# Substitutions in an antibody Fv against a DUF771 protein

The target was a DUF771 domain-containing protein from Carnobacteriaceae, possibly a single domain of it.

Target sequence: MTEWVNMKWLMEQTGIKSHAAIKKRILEPHKDELCKFVRYPKKQGEPWQFSRVHMTDWLRNNVV

Starting antibody Fv: VH: QVQLKESGPGLVAPSQSLSITCTVSGFSLTSHDVHWVRQPPGKGLEWLGIIQYDGDKEYDSALMSRLSISKDNSKSQVFLKMNSLQSTDTAMYYCASDSYDSPLAMSYWGQGTLVTVSA VL: DVLMTQTPLSLPVSLGDQASISCRSSQIPVNPLVPMIVEWYLQKPGQSPKLLIYKTSNRESGVPDRFSGSGSGTDFTLKISGVEAEDLGVYYCFQSLYKSLTFGGGTQLEIK

In silico complex, binder last:
Amino acid sequence: MTEWVNMKWLMEQTGIKSHAAIKKRILEPHKDELCKFVRYPKKQGEPWQFSRVHMTDWLRNNVV
Amino acid sequence: QVQLKESGPGLVAPSQSLSITCTVSGFSLTSHDVHWVRQPPGKGLEWLGIIQYDGDKEYDSALMSRLSISKDNSKSQVFLKMNSLQSTDTAMYYCASDSYDSPLAMSYWGQGTLVTVSA
Amino acid sequence: DVLMTQTPLSLPVSLGDQASISCRSSQIPVNPLVPMIVEWYLQKPGQSPKLLIYKTSNRESGVPDRFSGSGSGTDFTLKISGVEAEDLGVYYCFQSLYKSLTFGGGTQLEIK
């Protein structure tokens, strides 16, 4: 079963407490790879969504 | 060529509001982030906040109740508003933008605009 | 909030000396896969700040090789080999891992 998690989860997993920092250190530089299992908002107010399993695996294998 | 230029009121009375406009050229506000930074005379740099390419904002936690950052992408303008000014808000105010190569680095800076809050 | 403590506050040098400026974070990064990184800025008298080093050790375009950044964990260093007159001013470190984003207090590099 695929579980989708939000930005708050990602902040907790990484220890990054700045929303801007998460976007600039992780989500924007690695978009080509992450877009396979991360839903990038297409318009303001649309939530970030992450595949828990794939995002956990990615974070384990990458220094950001 | 990237340029940023701040335009502010110069002199402001205590308890009033500050409005500063940062006009940018050489890049799009839809692809780059803009920071606001201030420097009281003779003191160090103080980060105030950021407005990101997608419109998301983040503020210094001590000042967030008094700060508002907004932008108009089509006019290439970023706006800083600060309420309830006191003499300790006297400072040089800068806007600065990132570049593609670095997370949250301030690669380009405006010349700054001095705001004096007269006692 | 994170405090970025710079030492020394003032660093008098002779031209040609090596200079070393430290920046220390009050916070220990909790995730070893998400290291703290810092930027270094120089503000010359009467000028806006200028980016020198980003991501701890990368020189910005046009910055001379005599500037080098290093560090990890909570401790970061900017080194200047062979200080020149154009290097004089105030150096600031900057962190962007934690909210609020913060500058160090500054280190003034000046002639003896």

Every structure and every effect on binding described here was predicted by computation, and none was measured. Residues are numbered sequentially along each chain, not by an antibody numbering scheme.

The site centered on the target's stretch from Gln13 to Pro29, which included the basic residues Lys17, Lys23, Lys24 and Arg25. It also took in Gln44 and the C-terminal segment from Leu59 to Val64. In the starting model, the heavy chain met target Lys23 and Lys24 with acidic side chains, while the light chain lay against target Ile16, Lys17, Arg25 and the C-terminal segment. Each trial was compared with the current lead, initially the starting Fv.

## Trial 1: light Y98K

Light Y98K, in CDR-L3, greatly reduced predicted binding and was dropped. The tyrosine had rested against target Lys17, whereas the variant could not be placed reliably on the target. Replacing an aromatic ring with a positive charge beside that lysine probably introduced repulsion.

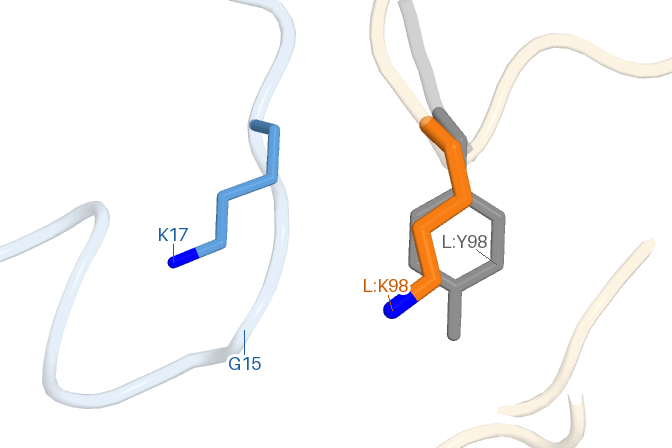
Light Y98K near target Gly15 and Lys17, with the old side chain gray, the new one orange and target residues blue. Only one of the repeated predictions is pictured each time, with dashes for its possible hydrogen bonds; the description keeps to bonds found in a majority of the models.

## Trial 2: heavy D33S

Heavy D33S, in CDR-H1, was computed to be strongly unfavorable. The aspartate had formed a salt bridge with target Lys24, and with serine the model found no dependable binding arrangement. A short, neutral side chain presumably could not replace that charge pairing, and the lead kept its aspartate.

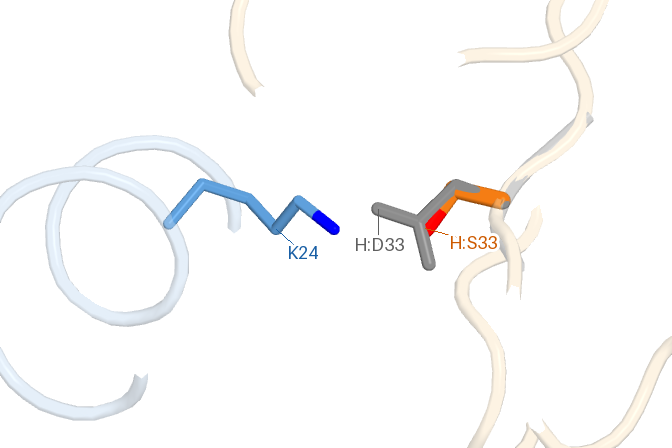
Heavy D33S, overlaid on the earlier pose, with target Lys24.

## Trial 3: light I37T, L97P and L101F

Together, light I37T, L97P and L101F gave a predicted loss and were set aside. Light Ile37 in CDR-L1 had packed against target Arg25. In CDR-L3, Leu97 had contacted target Ile16, and Leu101 had only grazed target Ser18. The variant's placement was uncertain. Reduced hydrophobic packing or a loop distorted by proline might have contributed, but no single substitution could be blamed.

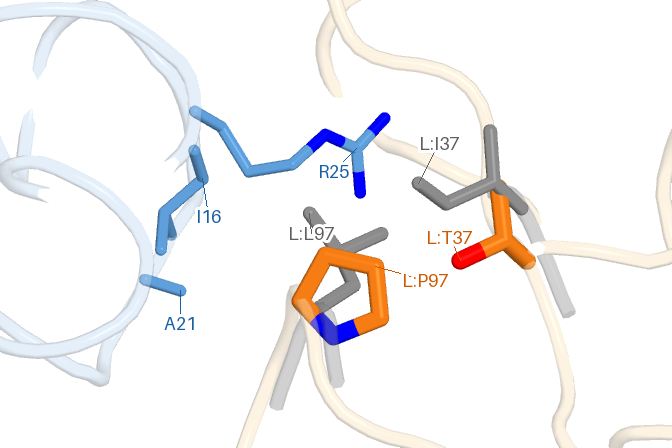
Light L97P and I37T with target Ile16, Ala21 and Arg25.

## Trial 4: heavy D54L with light L33P and L101F

With heavy D54L, light L33P and light L101F, the modelled interface deteriorated sharply, so the lead stood. Heavy Asp54 in CDR-H2 had made a salt bridge to target Lys23. Light Leu33 in CDR-L1 had leaned on target Arg60 and shared a backbone hydrogen bond with target Val64, while light Leu101 had been peripheral. No trustworthy pose emerged. Leucine lacks a charge and proline lacks a backbone amide hydrogen, so damage on either chain was plausible.

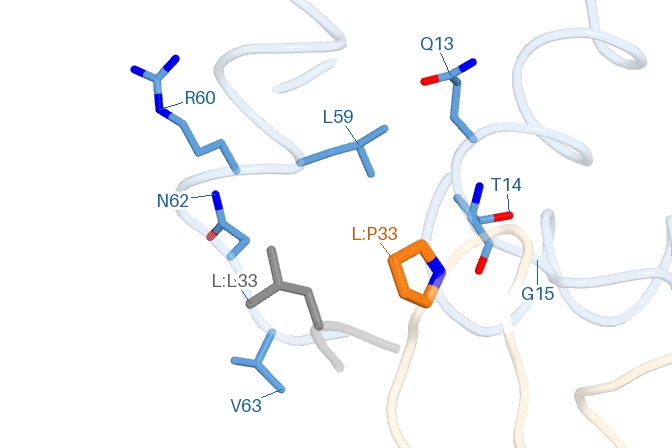
Light L33P, overlaid on the earlier pose, with target residues including Leu59, Arg60, Asn62 and Val63.

## Trial 5: heavy D54V

Heavy D54V made the Fv far less likely to bind, by the model, and was discarded. Valine could not maintain the salt bridge to target Lys23, and the complex was no longer well defined. This isolated substitution suggested that losing the same carboxylate had also mattered in trial 4.

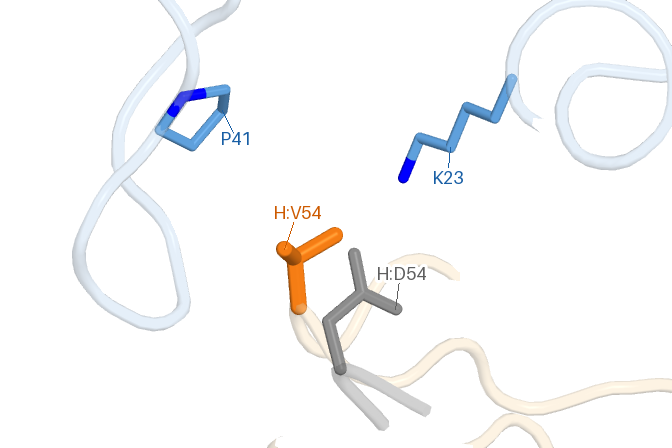
Heavy D54V with target Lys23 and Pro41.

## Trial 6: light L33N

Light L33N improved predicted binding and became the current lead. Where leucine had packed against target Arg60, asparagine hydrogen-bonded to the backbone of target Leu59 and Arg60 and nestled against Asn62 and Val63. The backbone bond to target Val64 persisted. Elsewhere, the backbone of heavy Gly55 gained a hydrogen bond to target Gln44, and light Asn31 settled against target Thr14. A compact amide seemed to suit the backbone groups available along the target's C-terminal segment.

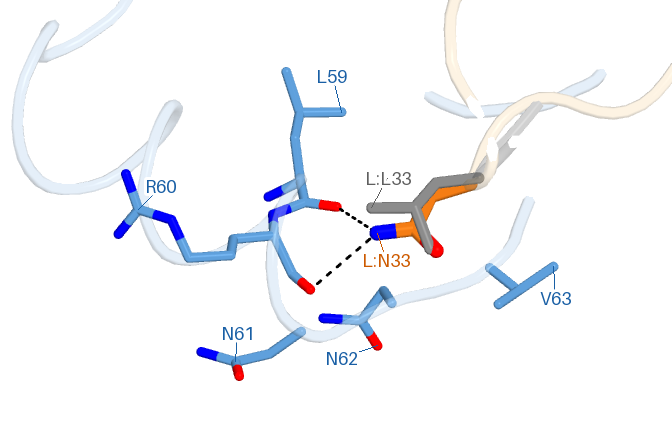
Light L33N with target Leu59 through Val63.

## Trial 7: light N31G

A predicted loss followed light N31G, in CDR-L1, and the lead was retained. Asparagine had hydrogen-bonded to the backbone of target Gln13 and packed against Thr14, which glycine merely brushed. Light Val30 gained contact with target Gly15, but heavy Gly55 lost its bond to target Gln44. The new packing apparently did not make up for the missing polar contacts.

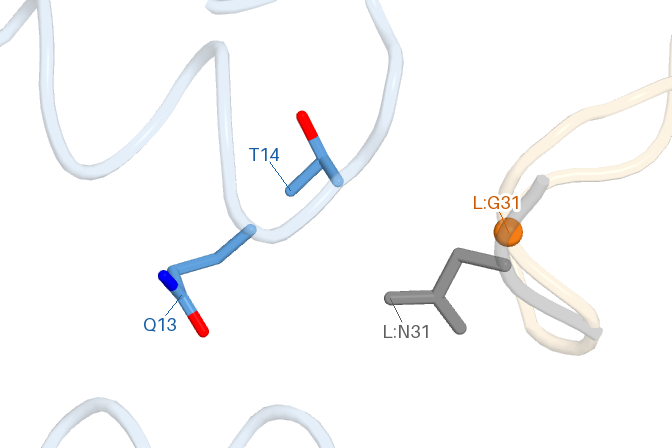
Light N31G with target Gln13 and Thr14.

## Trial 8: heavy S102T

Heavy S102T left predicted binding essentially unchanged and was not adopted. Neither residue at this CDR-H3 position made a persistent contact with the target, which probably explained why an extra methyl group mattered so little.

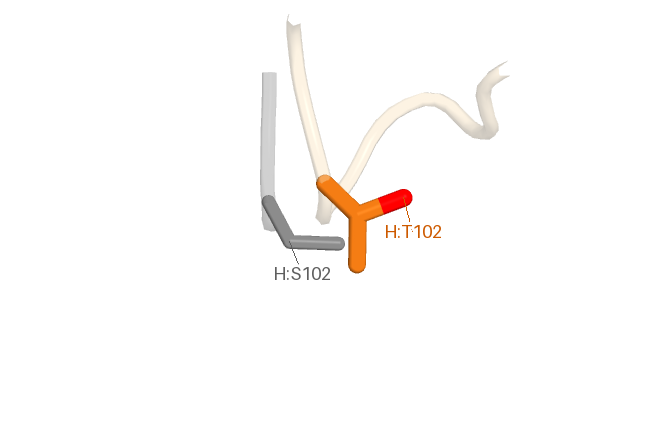
Heavy S102T, with no target residue close enough to be drawn.

## Trial 9: heavy D33R

Heavy D33R brought a large predicted loss and was dropped. In the lead, aspartate both packed against target Lys24 and paired with its charge, but the arginine variant had no reliable placement. Because neutral serine had also fared badly, loss of the acid was the simplest shared explanation, with bulk and repulsion as possible added costs.

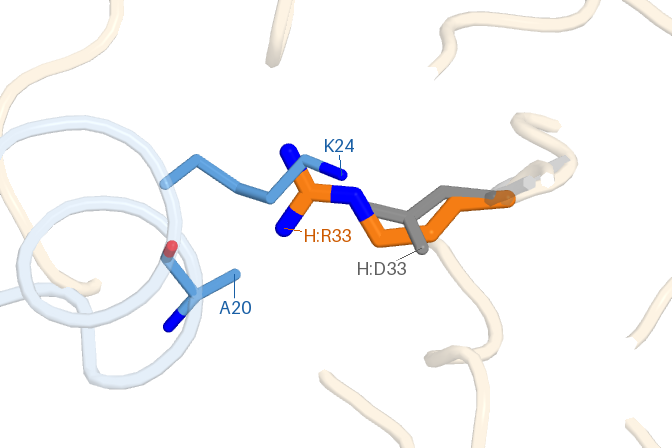
Heavy D33R, overlaid on the earlier pose, with target Ala20 and Lys24.

## Trial 10: heavy G55D

Heavy G55D, in CDR-H2, was computed to be about neutral, so glycine stayed. Its backbone hydrogen bond to target Gln44 gave way to a glancing contact. That bond therefore appeared dispensable, and another acid in this loop offered no evident benefit without a charged partner.

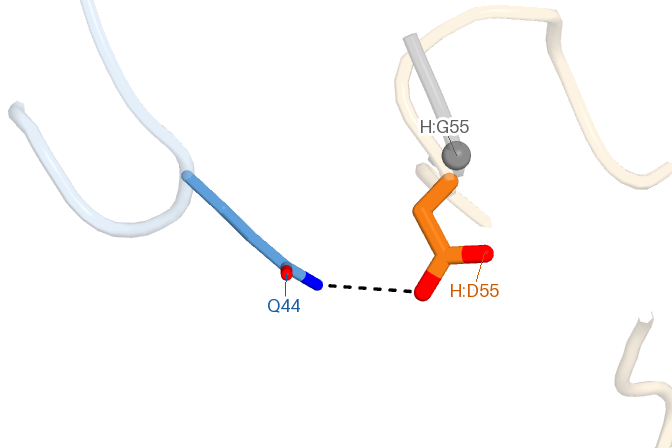
Heavy G55D with target Gln44.

## Trial 11: light N33R

The modelled interface deteriorated with light N33R, and asparagine was kept. Arginine preserved the hydrogen bonds to the backbone of target Arg60 and Val64, and packed against Arg60 and Val63. However, it lost the bond to target Leu59 and the contact with Asn62. The short amide probably fitted this segment more closely than a long, charged side chain.

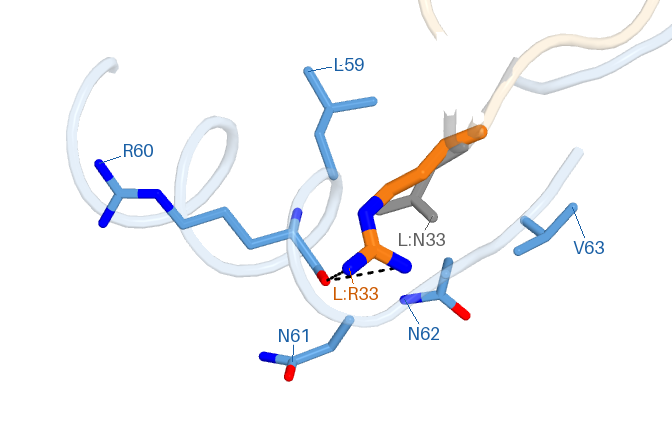
Light N33R with target Leu59 through Val63.

## Trial 12: light I37M

Predicted binding was about the same after light I37M, which was not carried forward. Isoleucine had packed against target Arg25, while methionine only skimmed Arg25 and Val64. New packing of heavy Tyr53 on target Lys24 and of light Tyr98 on target Lys17 may have compensated.

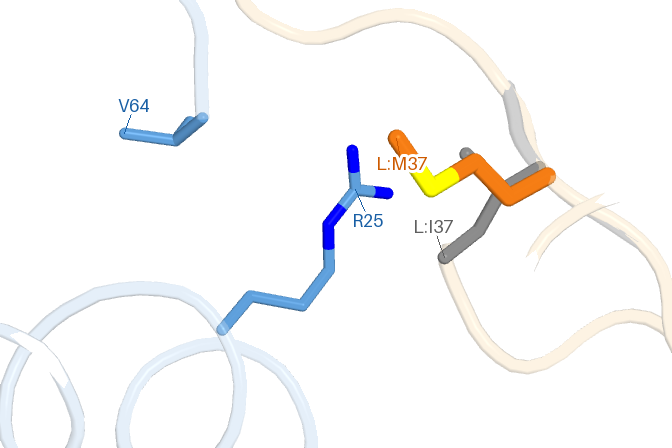
Light I37M with target Arg25 and Val64.

## Trial 13: heavy S99T and P103A with light Y98F

The combination of heavy S99T, heavy P103A and light Y98F was computed to be favorable, and all three entered the current lead. In CDR-H3, Ser99 had lacked a lasting contact, whereas Thr99 hydrogen-bonded through its backbone to target Lys24. Heavy Ala103 barely reached that lysine, against which proline had packed. Light Tyr98 had by then only grazed target Gly15 and Lys17, and phenylalanine stayed in faint contact with Lys17. An adjustment of CDR-H3 around target Lys24 might have produced the gain, but the substitutions were not tested separately.

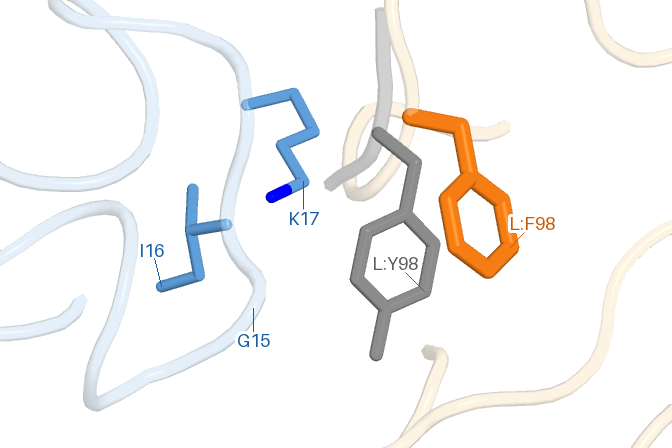
Light Y98F with target Gly15, Ile16 and Lys17.

## Trial 14: heavy D98P

Heavy D98P, in CDR-H3, reduced predicted binding and was rejected. Aspartate had formed a salt bridge with target Lys24, while proline made no consistent contact. The lost charge was a likely cause, although proline could also have constrained the loop.

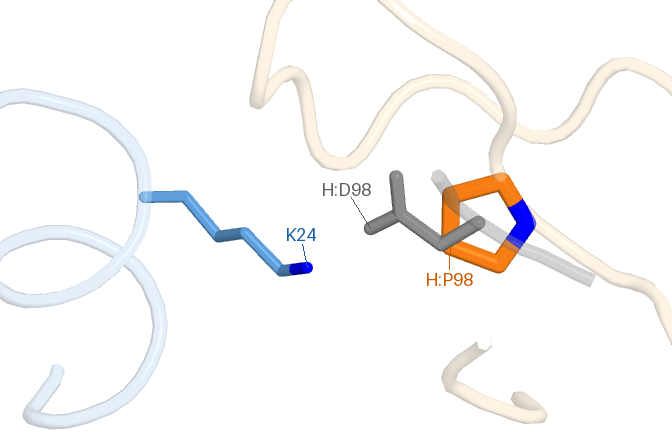
Heavy D98P with target Lys24.

## Trial 15: light L97M

Light L97M produced a predicted gain and joined the current lead. Methionine retained leucine's packing against target Ile16 and its backbone hydrogen bond with target Lys17, and added contact with Gly15. A longer, more flexible hydrophobic side chain seemingly followed this target loop better.

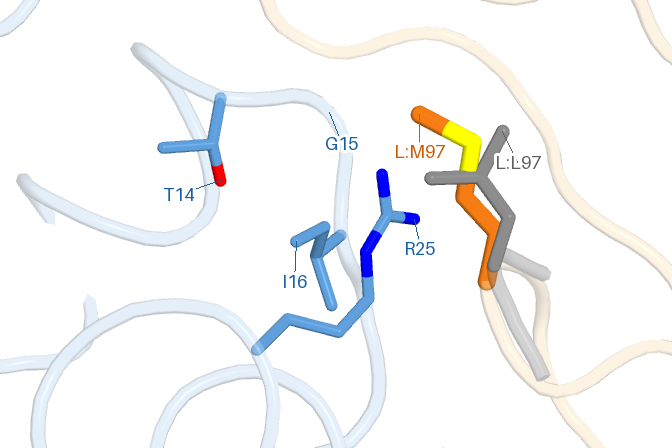
Light L97M with target Thr14, Gly15, Ile16 and Arg25.

## Trial 16: heavy Y53N and D56R with light N31Q

An Fv carrying heavy Y53N, heavy D56R and light N31Q was less likely to bind, by the model, and did not replace the lead. Heavy Tyr53 had packed against and hydrogen-bonded to target Glu28, whereas asparagine bonded to target Lys23. Heavy Arg56 exchanged the aspartate's salt bridge with target Lys23 for packing on His19 and a bond to the Glu46 backbone. Light Gln31 still contacted target Thr14 but lost the bond to Gln13.

Elsewhere, light Pro35 gained packing on target Val63, and heavy Gln52 lost its packing on target Lys23. The new contacts apparently did not repay the losses, though each substitution's share remained unknown.

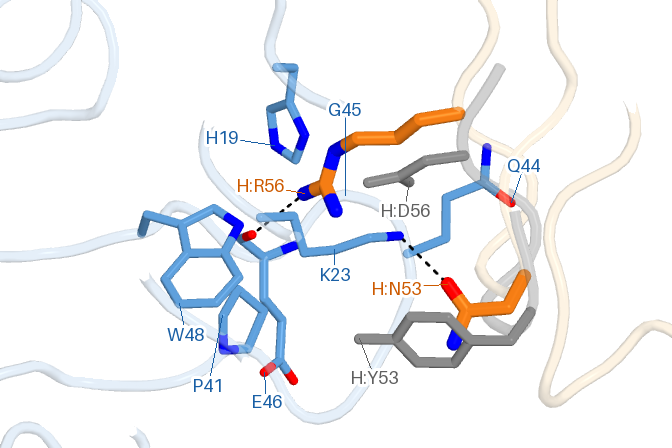
Heavy D56R and Y53N with target residues including His19, Lys23 and Glu46.

## The final design

The best design was the lead from trial 15, which carried heavy S99T and P103A and light L33N, L97M and Y98F. Its predicted binding was greatly improved over the start, and its interface was modelled with confidence.

Final Fv: VH: QVQLKESGPGLVAPSQSLSITCTVSGFSLTSHDVHWVRQPPGKGLEWLGIIQYDGDKEYDSALMSRLSISKDNSKSQVFLKMNSLQSTDTAMYYCASDTYDSALAMSYWGQGTLVTVSA VL: DVLMTQTPLSLPVSLGDQASISCRSSQIPVNPNVPMIVEWYLQKPGQSPKLLIYKTSNRESGVPDRFSGSGSGTDFTLKISGVEAEDLGVYYCFQSMFKSLTFGGGTQLEIK

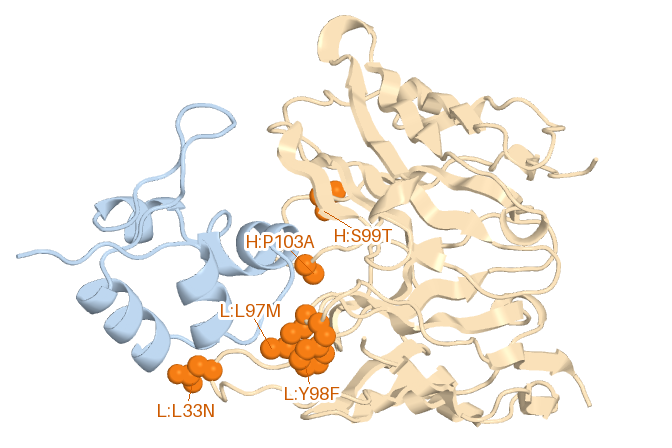
The final complex, with the target pale blue, the binder pale orange and side chains that differ from the start as orange spheres.

## What the predictions favored

On the heavy chain, the predictions favored acids facing the target's lysines: Asp33 and Asp98 for target Lys24, and Asp54 and Asp56 for target Lys23. Single substitutions supported the first three, while heavy Asp56 was changed only in combination. Around them, heavy Gln52, Tyr53 and Glu58 and the Thr99 backbone supplied hydrogen bonds, and heavy Leu104 covered target Ala20 and Ala21.

On the light chain, the predictions favored short amides against the target's backbone, with Asn31 at target Gln13 and Asn33 at target Leu59 and Arg60. Flexible, hydrophobic light Met97 suited target Gly15 and Ile16, with light Val34 and Ile37 providing further packing.

The changes to avoid were removing the paired acids, placing a positive charge at heavy position 33 or light position 98, and replacing light Asn31 with glycine or light Asn33 with arginine. Every variant that introduced proline was also computed to be unfavorable, although each altered an existing contact position as well. Heavy G55D, heavy S102T and light I37M were tolerated but offered no predicted gain.